Tuning a minibinder against a MaoC family dehydratase

The target is a MaoC family dehydratase from Actinomycetes, and the sequence used here may be just one domain of the protein. The binding site is a patch of loops rich in glycine and proline, bordered by pieces of helix and strand.

Target sequence: MKRYARPELLVDEAGGQLGVSDWRPVTQRLVDEFAALTGDRQWIHTDPSRAAASPFGGTIAHGFLIASLVPSLLDEVVTVDGCVLVLNKGVERLSFDAAVPTGSRIRARIGVASARRRPRGYVECVYSSAIEVDGTADAACTMLVRYLYQAATGAAGS

Starting minibinder, 65 residues: ELRFIPALTPDGGLAVYDKEKKDARYVPPNRPREIEAALDEYIAEASPEERARFEEIRRAHRAAQ

Predicted complex (target, then binder):
């Protein structure tokens, strides 16, 4: 866990790696709940019998479910204090490079692609995220996640 | 009637869905001893009909080793 007293300190991390999250199980219950929530009920995610007969050998997680988990996995790697607001402003270069079998464990490898100060006490940080699946060598899902932090105060000066 | 839906994935992993628990288990291919242990657990719980399928998977797993 990396902890920053203020978002401005992220600027010094640009180009670096922050660490990896803990392993998180991707359960069939989680996949079924995401399917119900979003309406994406494709058989490869929700029909174990049909999926077992498929080239995957079993159900797989939605790519967008895996991507949606990145903010909470990122929270296991980095904490930024001194903020009145934190917003996810965008996702870039999202790629689903391998299937995530249901019942697998995943973790996020987090780096800082860029970070810069913005006017009025904002800091923009673009994190790199590579989702690793336990038992495989290559990342299953990669993306850049743009965060906007509003610092709590300008009272300490410039 | 059958509780378990097992398969050996194309890369050699073990995938098993348990209809009773509504839960999936996946053991990746680089853990052959864990695959063997999981098969032992399932065979102990399986009906006679299900055991035949698990034993078929065990043979395929061992042949790939």
């Amino acid at each position: 866990m990396k902890r920053y007293a203020r978002p401005e300190l992220l600027v010094d991390e640009a180009g670096g790696q922050l660490g990896v999250s803990d392993w998180r199980p991707v359960t069939q219950r989680l996949v079924d709940e995401f399917a119900a929530l979003t309406g994406d009920r494709q058989w490869i995610h929700t029909d174990p019998s049909r999926a077992a007969a498929s080239p995957f050998g079993g159900t797989i997680a939605h790519g967008f479910l895996i991507a949606s988990l990145v903010p909470s996995l990122l929270d296991e790697v980095v904490t930024v204090d001194g903020c009145v607001l934190v917003l996810n402003k965008g996702v870039e270069r999202l790629s689903f490079d391998a299937a995530v079998p249901t019942g697998s464990r995943i973790r996020a490898r987090i780096g800082v692609a860029s970070a810069r100060r913005r006017p009025r006490g904002y800091v923009e940080c673009v994190y790199s995220s590579a989702i690793e699946v336990d038992g495989t060598a290559d990342a299953a899902c990669t993306m850049l996640v743009r965060y906007l932090y509003q610092a709590a105060t300008g009272a300490a000066g410039s | 009637e059958l509780r378990f839906i097992p398969a050996l994935t194309p890369d050699g992993g073990l995938a098993v869905y348990d209809k009773e628990k509504k839960d999936a288990r996946y053991v990746p291919p680089n853990r052959p001893r864990e695959i063997e242990a999981a098969l032992d657990e399932y065979i102990a719980e399986a009906s006679p009909e299900e055991r035949a399928r698990f034993e078929e998977i065990r043979r395929a797993h061992r042949a790939a080793q």

The binder meets this patch with three strands and their adjoining loops. On its first strand, I5 rests against target P48 and S49, and A7 against target G57. On the second, Y17 contacts target Q28 and P48. On the third, A24 and Y26 cover the target's stretch from P101 to G103, and the loop that follows reaches target D134 and G135.

All the structures and binding outcomes here are computed, and none is measured. Each variant makes one mutation in the template, meaning the best design so far.

Variant 1. Y26E replaces a tyrosine on the binder's third strand that lies against target P101 and G103. In this variant, the binder's predicted hold on the target is far weaker. No reliable bound structure emerges. An aromatic ring is a good partner for proline and for the exposed backbone of glycine, and a charged glutamate probably cannot stand in for it.

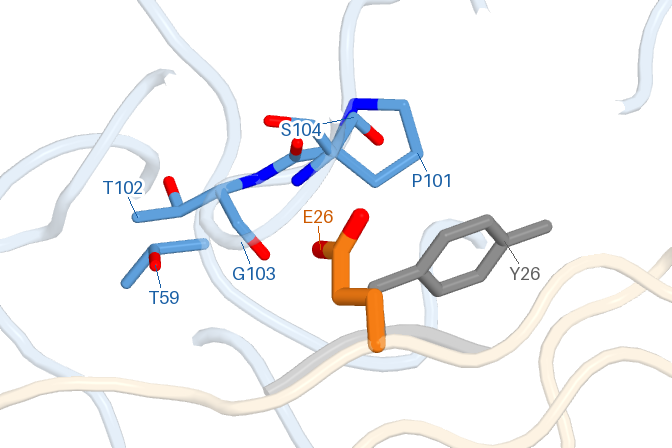
Y26E laid onto the template's pose, with the old side chain in gray, the new one in orange, and target T59 and P101 to S104 in blue. These views use one predicted model apiece and draw its polar contacts as dashes; only those that persist from model to model count as bonds in the text.

Variant 2. R31Y changes a binder loop arginine that forms a salt bridge with target D134 but also sits near the positive charge of target R105. With R31Y applied, predicted binding is reduced. The tyrosine touches D134 and hydrogen bonds to it, which suggests that these contacts and the relief from repulsion do not repay the lost salt bridge.

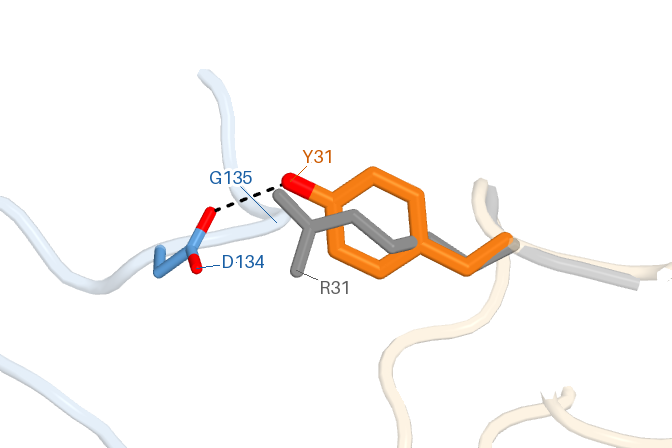
R31Y beside target D134 and G135.

Variant 3. N30D puts a negative charge on a binder loop residue that contacts target G135. The variant is expected to lose affinity. Its placement on the target is uncertain, but since the side chain hardly changes shape, repulsion from nearby target D134 is a plausible cause.

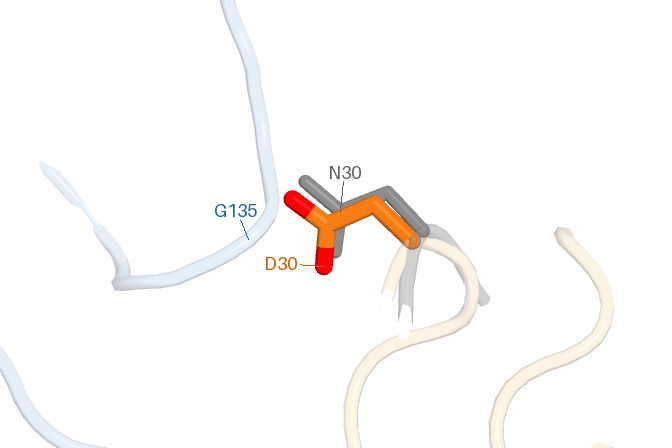
N30D beside target G135.

Variant 4. P28W swaps a binder loop proline, also resting on target G135, for tryptophan. According to the prediction, this variant binds far worse than the template. There is no dependable pose to inspect. The large ring may not fit here, and the loop may also miss the stiffness of proline.

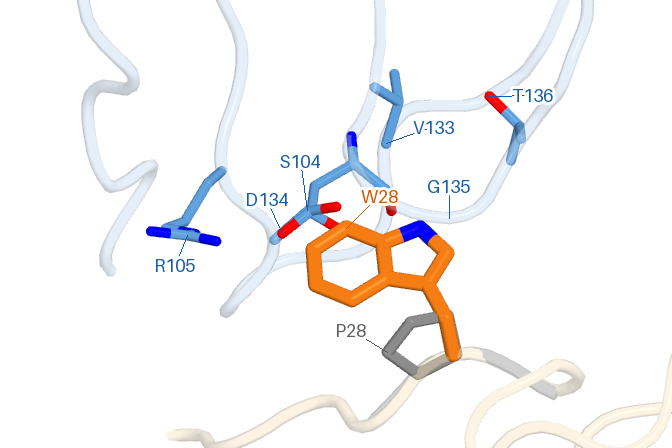
P28W overlaid on the template's pose, with target S104, R105 and V133 to T136.

Variant 5. A24L enlarges an alanine on the binder's third strand that sits against target T102. The binder's modelled grip is much weaker. The complex is too uncertain to show the leucine's contacts, but a space that suits a methyl group may be too tight for a branched chain.

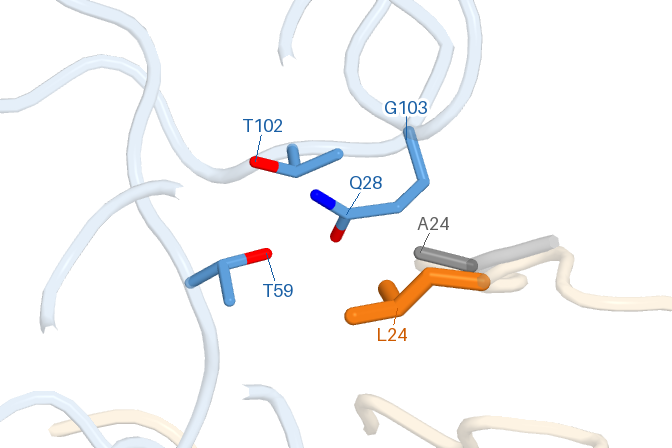
A24L among target Q28, T59, T102 and G103.

Variant 6. I5M alters the binder's first strand where isoleucine meets target P48 and S49. With I5M applied, computed binding is reduced. Methionine keeps both neighbors and also reaches target A52, so the contacts alone do not explain the loss. Its flexible chain may cost more to hold in place than the stiffer isoleucine.

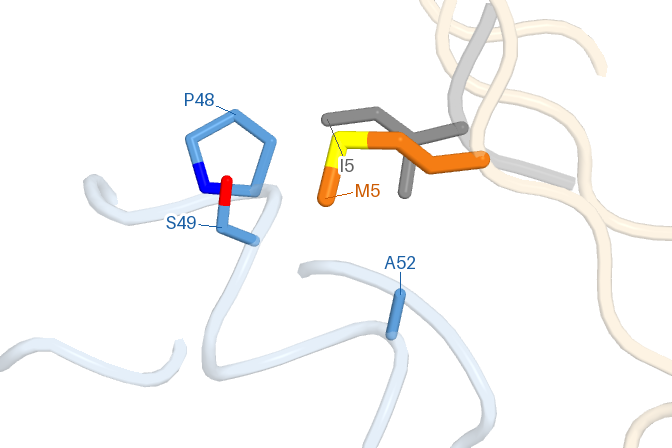
I5M with target P48, S49 and A52.

Variant 7. T9N changes a threonine on the binder's first strand that only grazes target F56 and G57. The variant is predicted to keep about the template's affinity. Asparagine makes a hydrogen bond to the backbone of F56, perhaps merely replacing a bond to water. The mutation is not carried forward.

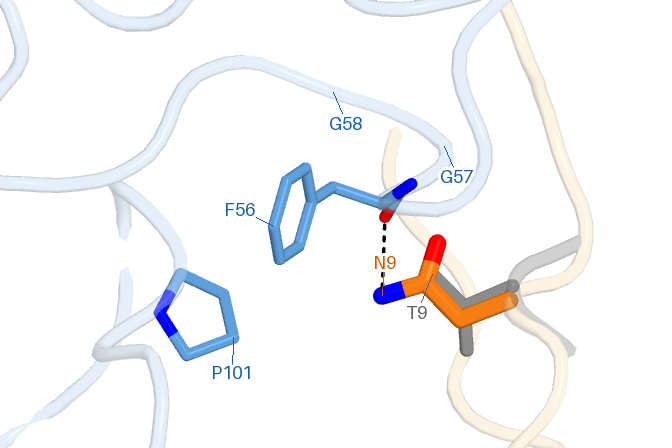
T9N near target F56, G57, G58 and P101.

Variant 8. D23Q replaces an aspartate on the binder's third strand, in faint contact with target T27 and Q28, with a longer, neutral side chain. The prediction has this variant binding far worse than the template. It finds no well-defined position on the target. The aspartate's sparse contacts do not account for so large a loss, though its charge or short reach may matter.

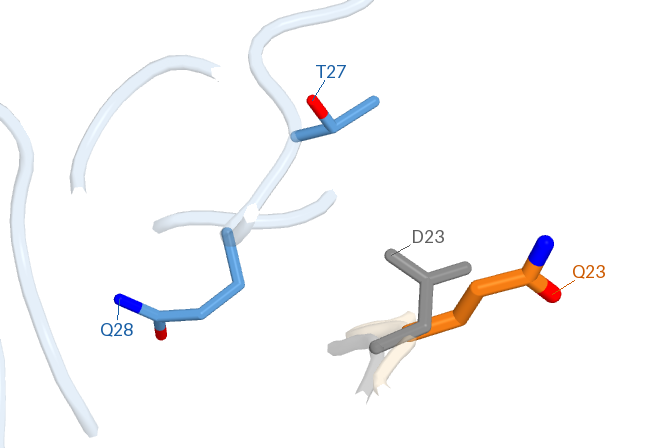
D23Q next to target T27 and Q28.

Variant 9. Y26P puts proline in place of the binder tyrosine that covers target P101 and G103. The binder's hold is predicted to be far weaker. The binding mode is unresolved. As with glutamate, loss of the aromatic ring is a likely cause, and proline may also distort the strand because it lacks a backbone NH.

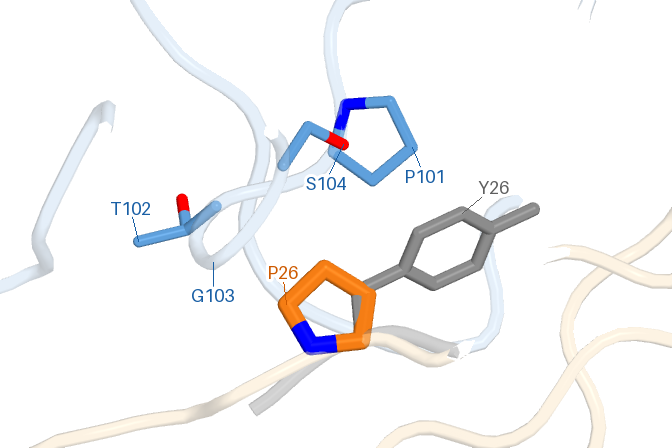
Y26P laid onto the template's pose, with target P101 to S104.

Variant 10. A7Q lengthens an alanine on the binder's first strand that touches target G57. With A7Q applied, modelled binding is roughly maintained. Glutamine keeps that contact and hydrogen bonds to the backbone of target A52, a gain that may just offset the cost of ordering a longer chain. The template stays as it is.

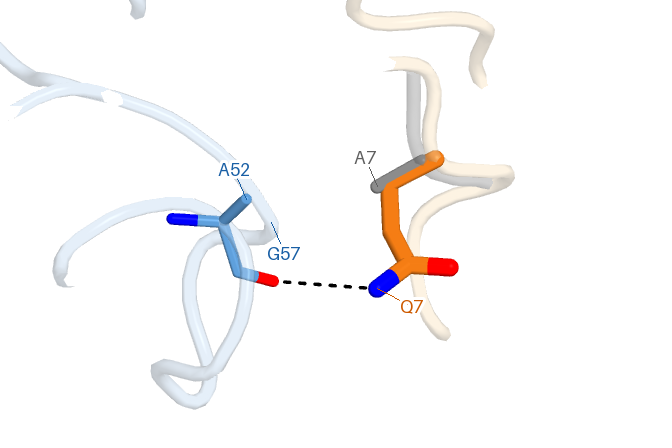
A7Q with target A52 and G57.

Variant 11. D23H places histidine where the binder's aspartate brushes target T27 and Q28. The variant is expected to lose a great deal of affinity. No trustworthy complex is obtained. Histidine and glutamine both add size and remove a negative charge, so either change could be responsible.

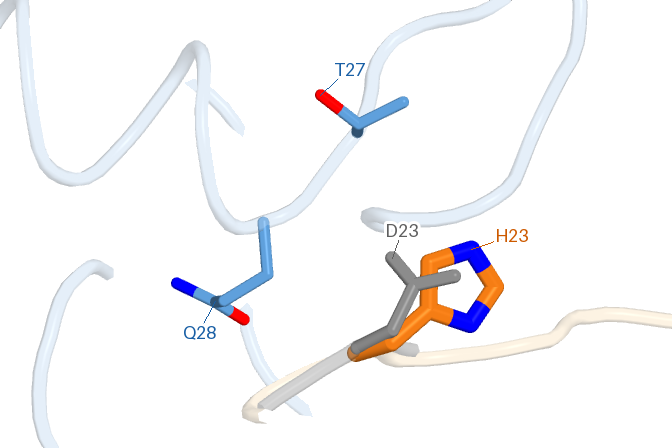
D23H overlaid on the template's pose, beside target T27 and Q28.

Variant 12. R25W replaces an arginine on the binder's third strand that has only marginal contact with target T102 and G103. According to the prediction, this variant binds much worse than the template. Its docking is uncertain, and the old contacts offer little explanation. The arginine may support the binder's own structure, or tryptophan may obstruct the strand's approach.

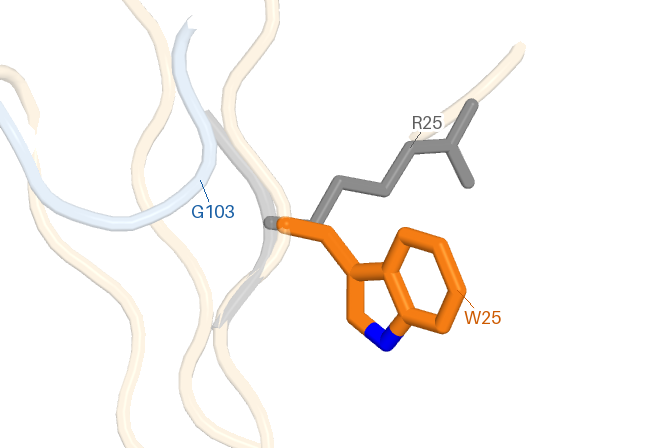
R25W near target G103.

Variant 13. A24R brings a long, charged side chain to the spot where the binder's alanine meets target T102. In this variant, the computed hold on the target is far weaker. No clear bound arrangement appears. Since greasy leucine and charged arginine fare alike, size is the likelier problem.

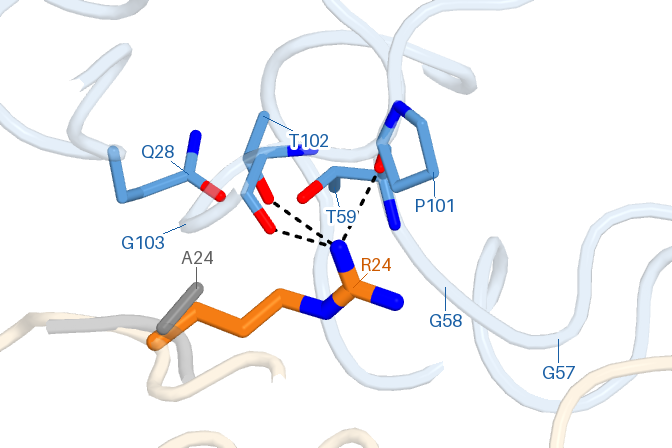
A24R with target Q28, G57 to T59, and P101 to G103.

Variant 14. A15I enlarges an alanine on the binder's second strand that scarcely reaches target G57. With A15I applied, predicted binding stays about the same. Isoleucine settles against target G58, and binder P28 picks up a contact with target D134. The added packing seems too modest to matter, and the mutation is not kept.

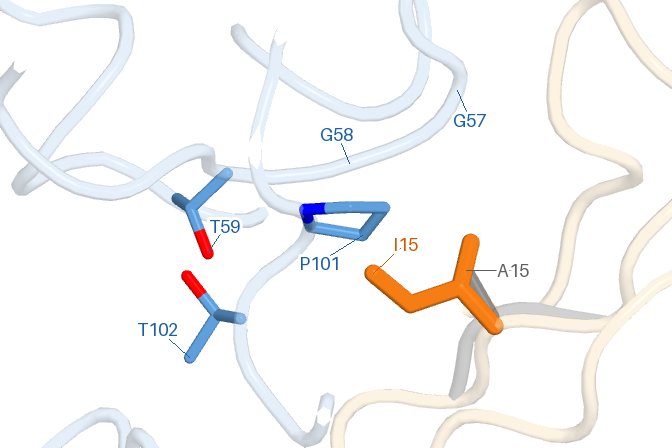
A15I among target G57, G58, T59, P101 and T102.

Variant 15. A7R substitutes arginine for the binder alanine that rests on target G57. The variant is predicted to gain affinity, and it becomes the template. Arginine keeps the G57 contact and, like glutamine, hydrogen bonds to the backbone of target A52, but it also lies against that residue. This extra packing may be what separates the two, although the positive charge could contribute.

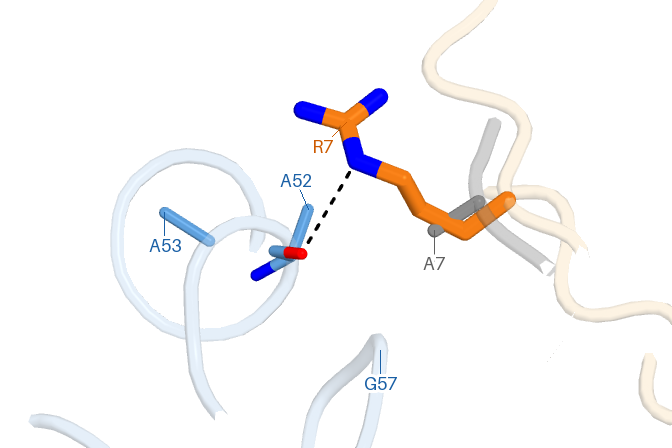
A7R with target A52, A53 and G57.

Variant 16. A15W, made on the template carrying A7R, puts tryptophan where the binder's alanine just skims target G57. According to the prediction, this variant binds far better than the template, and it takes over that role. The tryptophan nestles against target P48, G58 and T59 and hydrogen bonds with both the backbone and the side chain of target T102. Elsewhere, binder P10 gains contact with target F56, and binder D23 hydrogen bonds to the backbone of target Q28. The broad indole ring probably fills a space that alanine and isoleucine leave open, while offering a polar NH that their side chains lack.

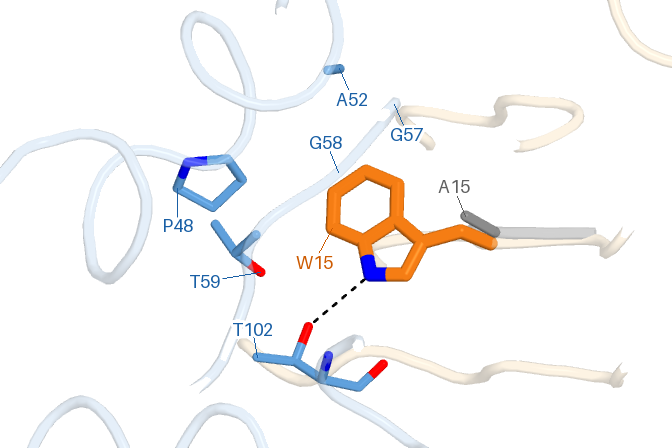
A15W among target P48, A52, G57, G58, T59 and T102.

Variant 17. P10V changes the binder loop proline that now leans on target F56. The binder's modelled hold is far weaker than in the template. Valine's contacts cannot be read with confidence. It is also nonpolar, so the loss may come from giving up the turn geometry that proline imposes.

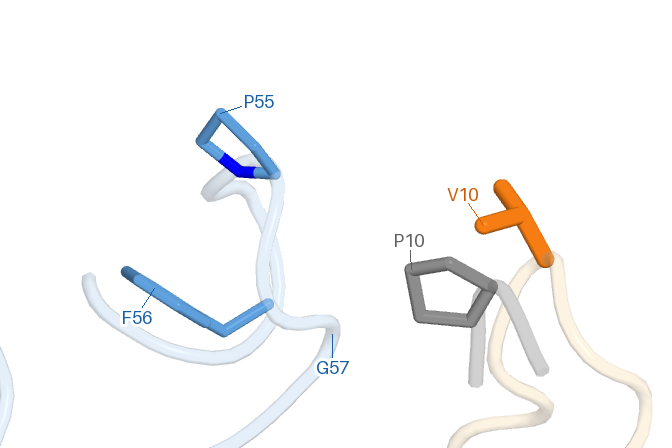
P10V laid onto the template's pose, with target P55, F56 and G57.

Variant 18. A24M gives the binder a flexible, unbranched side chain in place of the alanine against target T102. With A24M applied, predicted binding is sharply reduced. The binder has no settled position on the target. Together with leucine and arginine, this points to a lack of room that even a pliable chain cannot get around.

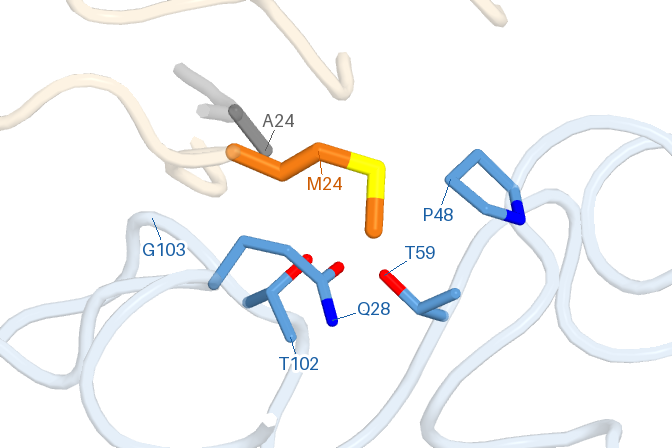
A24M overlaid on the template's pose, with target Q28, P48, T59, T102 and G103.

Variant 19. I5L exchanges the binder isoleucine on target P48 and S49 for its isomer, leucine. The variant is expected to lose much of the template's affinity. No convincing pose is available to show why. Leucine and methionine both lack isoleucine's branch next to the backbone, which favors strands and may also set the fit here.

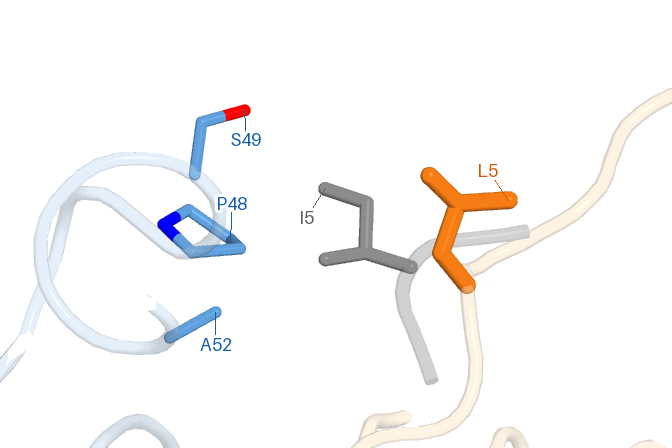
I5L laid onto the template's pose, beside target P48, S49 and A52.

The best design overall is variant 16, which carries A7R and A15W. It is predicted to bind far better than the starting design, and its interface is modelled with confidence.

Final sequence: ELRFIPRLTPDGGLWVYDKEKKDARYVPPNRPREIEAALDEYIAEASPEERARFEEIRRAHRAAQ

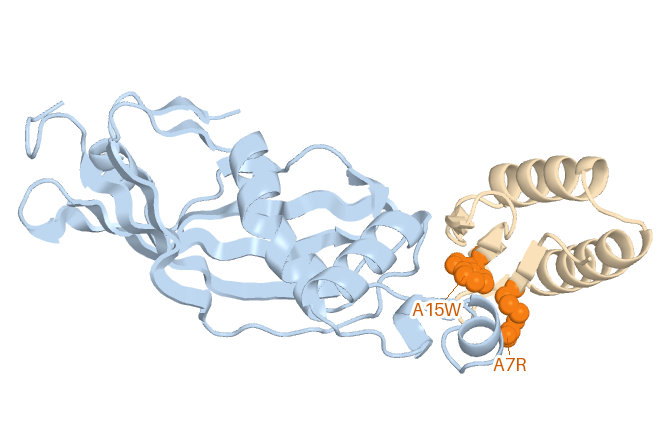
The whole final complex, with the target in pale blue, the binder in pale orange, and the side chains introduced by A7R and A15W as orange spheres.

So what does this target want from a binder? The predictions favor side chains that reach its glycine and proline surfaces and combine packing with a hydrogen bond to its backbone. Tryptophan at binder position 15 brings the largest gain, spanning target P48, G58, T59 and T102. Arginine at binder position 7 adds a gain at target A52 and G57. A new hydrogen bond alone, as in T9N or A7Q, or a little more packing, as in A15I, leaves predicted affinity about level.

Around those positions, the predictions favor keeping the binder's aromatic Y26, which in the final design covers target P101, G103 and S104, and its branched I5 on target P48 and S49. They also favor the binder's small A24 against target T102, its short, acidic D23 by target Q28, and its loop prolines P10 and P28. Near target D134 and G135, they prefer a neutral N30 and a positive R31 on the binder. Binder Y17 remains against target Q28 and P48, though no variant tests it.

The changes to avoid in the binder, by these predictions, are added bulk at position 24, loss of the aromatic ring at 26, a negative charge at 30, loss of the salt bridge at 31 and replacement of the prolines at 10 and 28. Mild-looking changes also deserve caution: swapping I5 for its isomer, or putting larger side chains in place of the lightly contacting D23 and R25, comes at a large predicted cost.